Side-chain changes in a nanobody designed against a fungal LYR protein

The starting design was a 122-residue nanobody modelled against the Complex 1 LYR protein domain-containing protein of Auriculariopsis ampla. Its CDR1 and CDR3 lay along a target helix, while CDR2 reached a neighbouring hydrophobic patch and loop. All structures and binding effects described here were inferred by computation, and none was measured.

Target sequence: MPPMSGLQREVSALYRRALRMAARKDPAKRADWSTFVRYTFRTRAESVGPRDVGAIEYLMRQGRKQLELYEEESVRNCSVTSEMRAWDDAQRRRSPKDPQR

Starting nanobody: QVQLVESGGGSAQPGGSLRLSCAVSGSISGALYMGWFRQAPGKQRELVARIIPDPSLKNYADSVKGRFTISRDNGWNTVYLQSNSLKPEDSAVYYCNVQRLSPNPDGDEDYWGQGTQVTVSS

Co-folded model of the target and the binder:
């Protein structure tokens, strides 16, 4: 089991790999894939405590396996739910320059 | 454990339809995907269609896109493949497949049914 700083680096690396996956999709599909990636990583990060190493490692294994699927050439479309889109829109409104939240 | 039982295979004429069903017993908690593969004589097993439950995504082989539709019931006890506009090239044994993530890293699980034959007249 890697130390916590090593685990945090692994999470960050997986996130960057997921964003690269989204960026490689057809241009018309990239926005939906990016929304999916941002939503999934945020909500999973919020679902665990920072010291719950077992739960974090389970989610990391899940994420790696899922990302292998998403990276397949035949996996082209990602339909974001209204929840994911609303969440992602709200995050953009919460930027330092967004006047209302 | 998860057990998979396919049904709905059989013979069809070109342009016809078949609906394949996969009854799933056991827990699908941790499922990475559920779907259908097929294998024709002398060929490698190939993906037909998959549902990825989280979030719900569907992907299809290019050869069946627009003709086949994968779906599932509300309880995820049954996965369906509606196979329309059938061609002789669709003749194969169709296998239901579930890949499940185990809580134990060494226990990740890949489940296959026994297969159901689809034969489309040439």
């Amino acid at each position: 089991m890697p130390p916590m700083s090593g685990l945090q680096r692994e999470v960050s690396a997986l996130y960057r790999r997921a964003l690269r996956m989204a960026a490689r999709k057809d241009p018309a599909k990239r926005a939906d894939w990016s929304t999916f990636v941002r939503y999934t990583f945020r909500t999973r990060a919020e679902s665990v405590g920072p010291r719950d190493v077992g739960a974090i490692e389970y989610l990391m294994r899940q994420g790696r396996k899922q990302l292998e699927l998403y990276e397949e050439e035949s996996v082209r479309n990602c339909s974001v739910t209204s929840e994911m889109r609303a969440w992602d829109d709200a995050q953009r409104r919460r930027s330092p320059k967004d006047p209302q939240r | 454990q998860v057990q998979l039982v396919e049904s709905g295979g059989g013979s069809a004429q070109p342009g016809g339809s078949l609906r394949l069903s996969c009854a799933v017993s056991g827990s699908i908690s941790g499922a990475l995907y559920m779907g259908w593969f097929r294998q024709a004589p002398g060929k490698q097993r190939e993906l037909v269609a998959r549902i990825i439950p989280d979030p719900s995504l569907k992907n299809y082989a290019d050869s069946v896109k627009g003709r086949f539709t994968i779906s599932r019931d509300n309880g995820w006890n049954t996965v369906y493949l509606q196979s329309n506009s059938l061609k002789p090239e669709d003749s194969a044994v169709y296998y239901c497949n579930v890949q499940r993530l185990s809580p134990n890293p060494d226990g990740d699980e890949d489940y296959w049914g026994q297969g159901t034959q689809v034969t489309v007249s040439s």

Numbering runs sequentially along each chain, without an antibody scheme. In CDR3, L101 rested against target Y58, R61 and Q62, and D108 paired with target R61 and K65. Binder Y33 and I52 shared target L69, while P55 and L57 met target F36 and W33. Binder R50, D54 and D62 formed salt bridges with target E72, R44 and R76, respectively.

The first mutant, I52L/P105A, changed the isoleucine on target L69 and a proline on target R61. Predicted affinity decreased. L52 lay against target Y70 instead, A105 scarcely reached R61, and binder D54 lost its salt bridge to target R44. Either change could have been responsible.

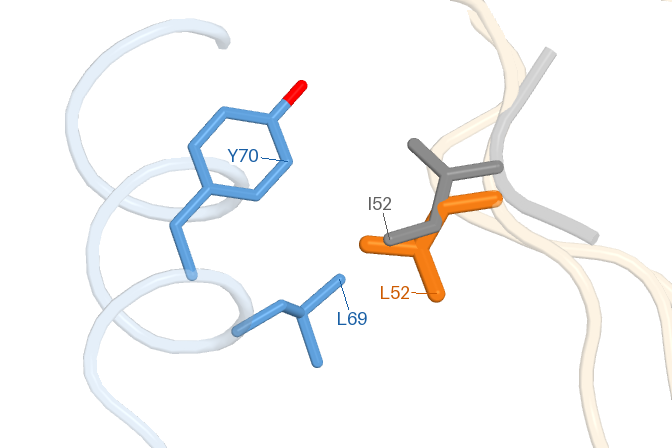
I52L beside target L69 and Y70, with the old side chain gray, the new one orange and target residues blue. Each close-up shows one of several predicted models, with close polar atoms joined by dashes; the text goes by what most predictions agree on, which may be fewer bonds.

S102P/P103R replaced two CDR3 residues that made backbone hydrogen bonds to target R61. A predicted gain made this the current lead. R103 kept its bond, P102 met target K65, and binder L32 added contact with target Q66 and L69, although binder D108 lost its bridge to K65. Moving the proline may have reshaped the loop favourably, but neither change was tested alone.

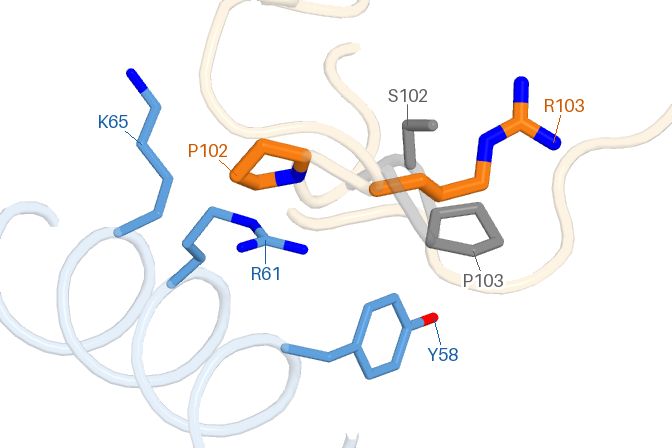
S102P/P103R with target Y58, R61 and K65, the old binder overlaid on the new pose.

P53A/L101H altered a proline with no steady target contact and a leucine that now touched target Q62, K65 and Q66. The predicted loss was large. H101 lay against target Y58 and Q62, with a backbone hydrogen bond to Y58, while binder N59 lost its bond to target S74 and P102 left target K65. The rigid, polar ring may have fitted the helix poorly, though P53A could also have contributed.

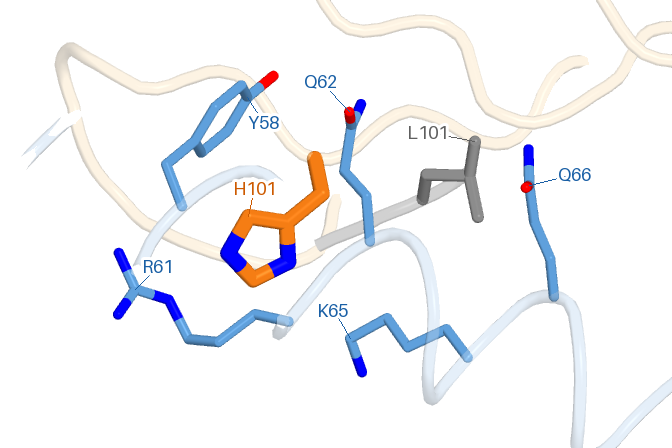
L101H among target Y58, R61, Q62, K65 and Q66.

L32I/I52L exchanged two residues for their isomers. L32 had touched target K65, Q66 and L69, and I52 target L69 and V75. Predicted affinity decreased sharply, and the nanobody could not be placed reliably. Since hydrophobicity hardly changed, side-chain branching probably mattered at one or both sites.

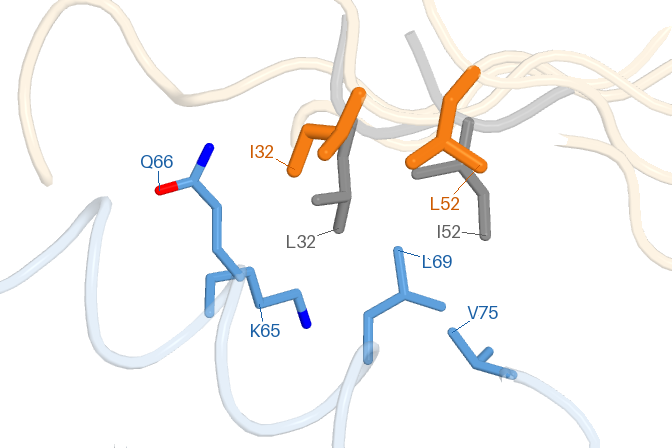
L32I/I52L overlaid on the earlier pose, with target K65, Q66, L69 and V75.

L57V shortened a CDR2 side chain resting on target W33 and V75. The result was a predicted loss. V57 kept V75 and reached target N77 but left W33, and contacts along the target helix also rearranged. Giving up the broad nonpolar face of the tryptophan was a plausible cost.

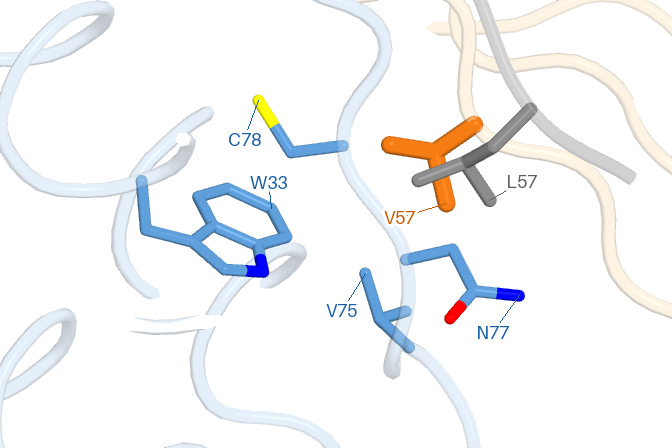
L57V near target W33, V75, N77 and C78.

P53A/L57V again shortened the leucine on target W33 and V75, together with replacing the proline that lacked a steady partner. Predicted affinity increased, and both changes joined S102P/P103R in the current lead. V57 now lay on target C78 and S79, binder R50 gained a hydrogen bond to target S74, and binder Q99 met target K65. Since L57V alone had been unfavourable, alanine helped in this pairing, perhaps by freeing the CDR2 backbone to settle against the target loop.

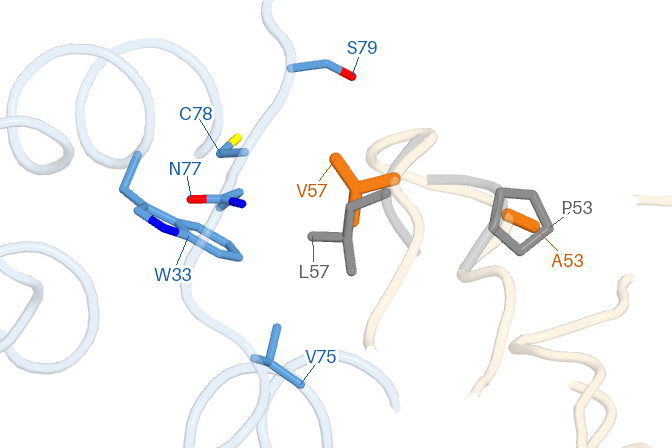
P53A/L57V with target W33, V75, N77, C78 and S79.

In S56R/L101K, the serine had made a backbone hydrogen bond to target S79, and the leucine had touched target Q62 and Q66. A large predicted loss followed. R56 only grazed S79, while K101 kept the glutamine contacts but sat near target R44. Charge repulsion and a loosened loop contact were both possible causes.

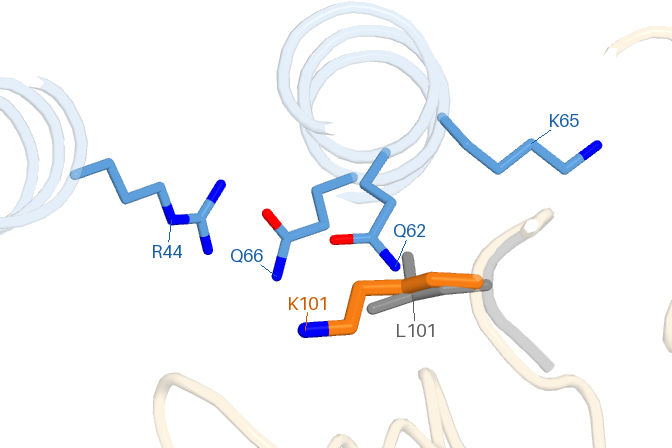
L101K with target R44, Q62, K65 and Q66.

L101H was then made alone, replacing the leucine on target Q62 and Q66. Predicted affinity decreased greatly. The pose shifted, with H101 touching target Y58 and K65 and making a backbone hydrogen bond to Y58. Binder L32 left target Q66 and L69, and R50 lost its bond to target S74. Histidine was enough to cause the loss, possibly because its ring was hard to accommodate.

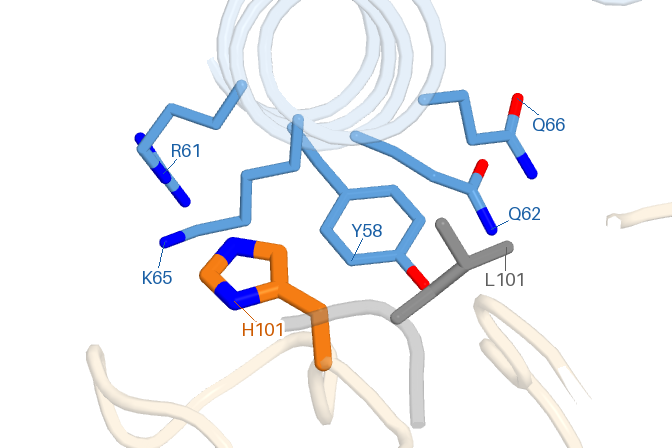
L101H beside target Y58, R61, Q62, K65 and Q66.

I52Y/R103K changed the isoleucine on target L69 and V75 and the arginine with a backbone bond to target R61. It gave a large predicted loss and no dependable pose. Lysine preserved the charge, so crowding by tyrosine seemed the likelier cause, but the effects were not separated.

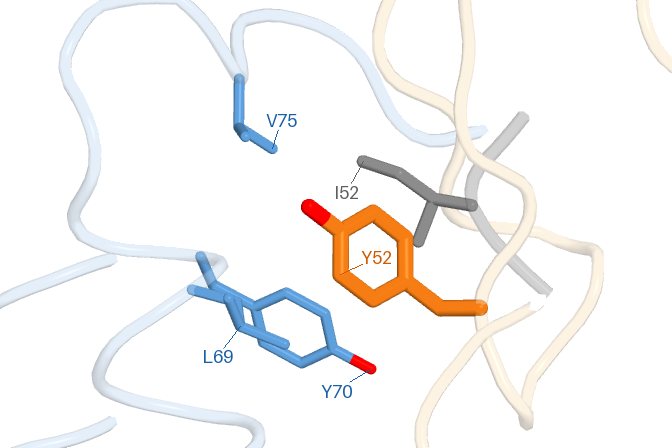
I52Y near target L69, Y70 and V75.

R50I/D54S removed two charges from CDR2. R50 had paired with target E72 and bonded to S74, while D54 had touched target F36 and made a backbone hydrogen bond to Y70. Predicted affinity decreased steeply. The pose was too uncertain to interpret, although isoleucine could not have replaced the arginine's polar interactions.

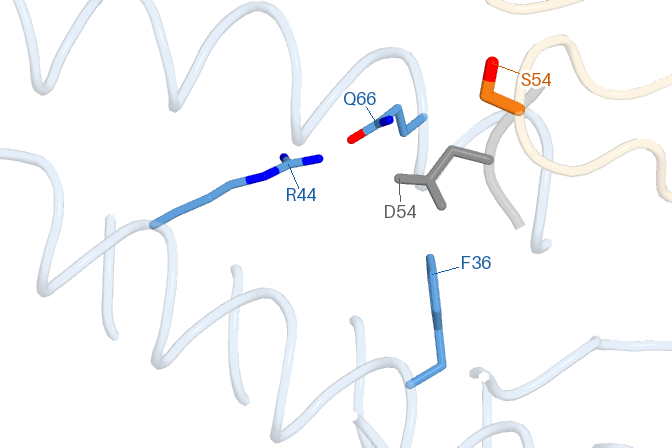
D54S overlaid on the earlier pose, with target F36, R44 and Q66.

N59E replaced an asparagine that lay against target S74 and V75 and hydrogen-bonded to the S74 backbone. This single change brought a large predicted loss, with no reliable placement. Glutamate is longer, negatively charged and unable to donate a side-chain hydrogen bond, so it probably suited this stretch of backbone poorly.

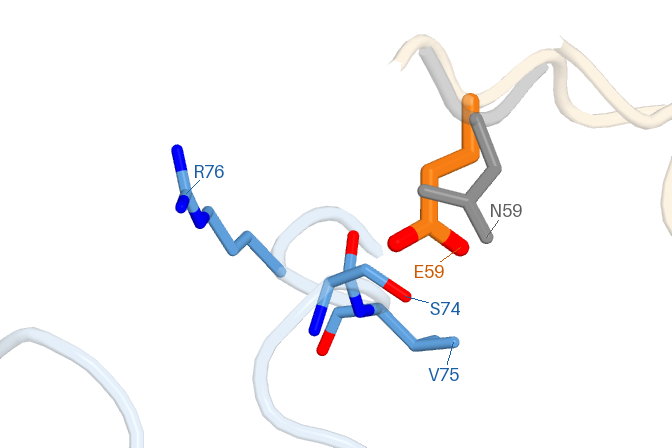
N59E overlaid on the earlier pose, with target S74, V75 and R76.

R50K/P102Y changed the arginine engaging target E72 and S74 and the proline against target R61 and K65. Predicted affinity decreased by a wide margin. K50 retained the salt bridge but not the S74 bond, and Y102 merely brushed target Y58 and R61. Binder Y33 also left target L69. Keeping the charge did not rescue this pair, and removing the proline may have loosened CDR3.

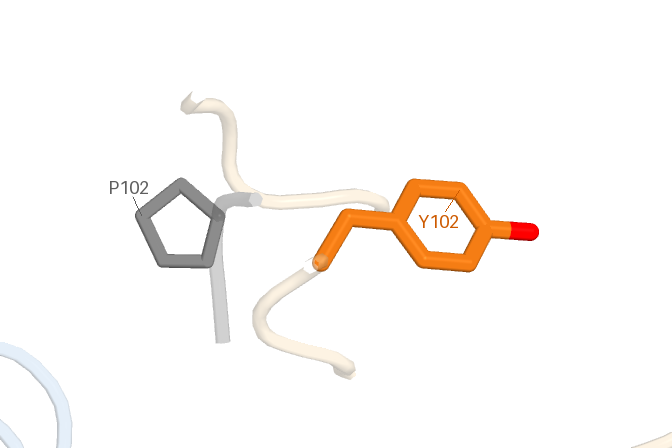
P102Y with the old binder overlaid on the new pose and no target residue close enough to draw.

D54Y/N59I put larger or more hydrophobic residues in place of the aspartate at target F36 and Y70 and the asparagine at target S74 and V75. The predicted loss was severe, and no trustworthy pose emerged. This fitted a need for the amide at binder position 59, though tyrosine's bulk might also have interfered.

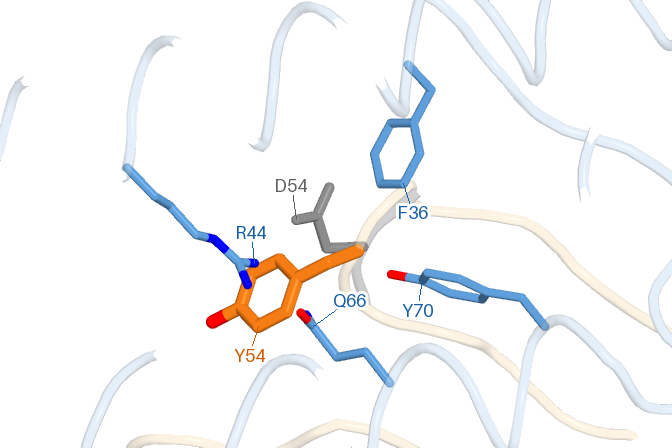
D54Y overlaid on the earlier pose, with target F36, R44, Q66 and Y70.

L101F/P105T replaced the leucine on target Q62 and Q66 and the proline on target R61. Predicted affinity decreased sharply. In a shifted pose, F101 touched target Y58, R61 and Q62 and made a backbone bond to Y58, while T105 hardly reached R61. Another ring at position 101 may have been unwelcome, but the lost proline contact was also a candidate.

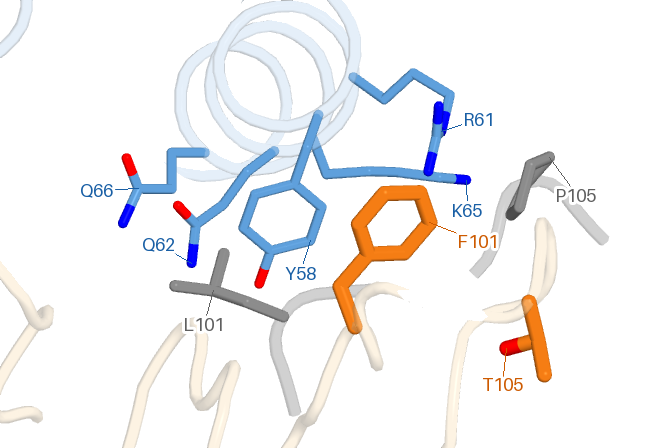
L101F/P105T with target Y58, R61, Q62, K65 and Q66.

R50Y/I52R removed the arginine serving target E72 and S74 and introduced one where isoleucine had touched target L69 and V75. There was a large predicted loss, and the binding geometry was unresolved. Breaking a salt bridge and placing a charge against nonpolar side chains could each have contributed.

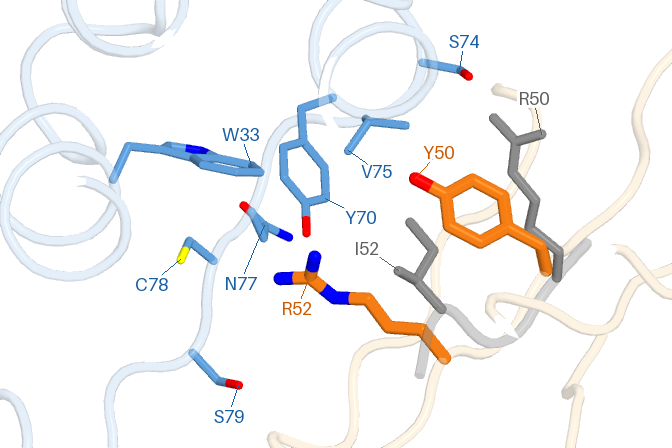
R50Y/I52R overlaid on the earlier pose, with target residues including W33, Y70, S74 and V75.

L101S put a small polar residue in place of the leucine on target Q62 and Q66. Predicted affinity increased, making this the current lead. The pose shifted, and S101 touched target K65 and made a backbone hydrogen bond to target Y58. Binder G30 gained a backbone bond to target Q62, and I52 reached target Y70. Histidine and phenylalanine had also made the Y58 bond, so that alone did not explain the gain. Serine's small size may have let CDR1 approach the helix differently.

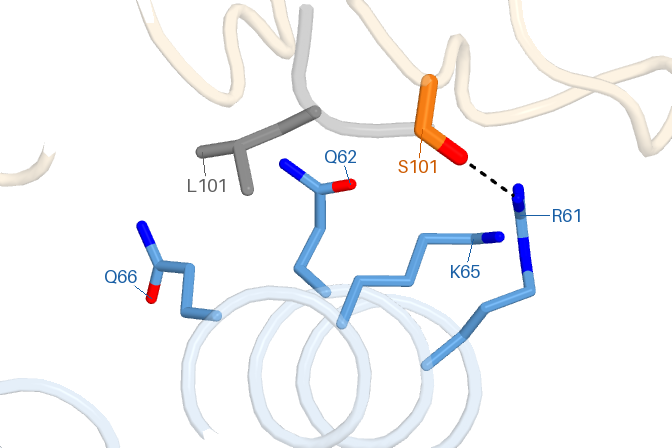
L101S among target R61, Q62, K65 and Q66.

The best design overall carried P53A/L57V/L101S/S102P/P103R. It showed a large predicted gain over the start and a confidently modelled interface.

Final nanobody: QVQLVESGGGSAQPGGSLRLSCAVSGSISGALYMGWFRQAPGKQRELVARIIADPSVKNYADSVKGRFTISRDNGWNTVYLQSNSLKPEDSAVYYCNVQRSPRNPDGDEDYWGQGTQVTVSS

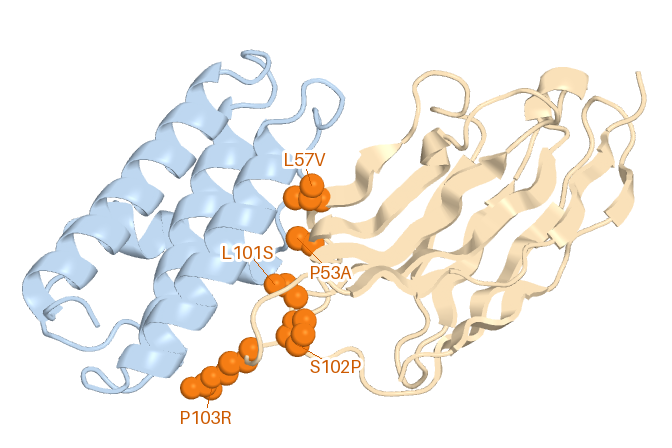
The final complex, with the target pale blue, the binder pale orange and side chains differing from the start as orange spheres.

The predictions favoured a closely fitted CDR2 on the target's hydrophobic patch and loop. In the final model, binder I52 covered target L69, Y70 and V75, A53 touched target F36, and V57 met target W33, F36 and Y70. Valine at 57 was favoured only alongside alanine at 53. Around these, binder R50 paired with target E72, and N59 and S56 bonded to the backbone of target S74 and S79. The case for the neutral amide at 59 was the most direct, since positions 50, 52 and 56 were changed only in pairs.

Along the target helix, the predictions favoured small serine at binder position 101, followed by proline and arginine. Binder L32 and Y33 supplied packing on target K65 and L69, and acidic D106 and D108 complemented target R61 and K65. Mutants with a ring or lysine at 101, or with replacements for binder R50, I52, D54, N59 or P105, all gave predicted losses, so those changes were the ones to avoid, with the caution that most were tested alongside another change.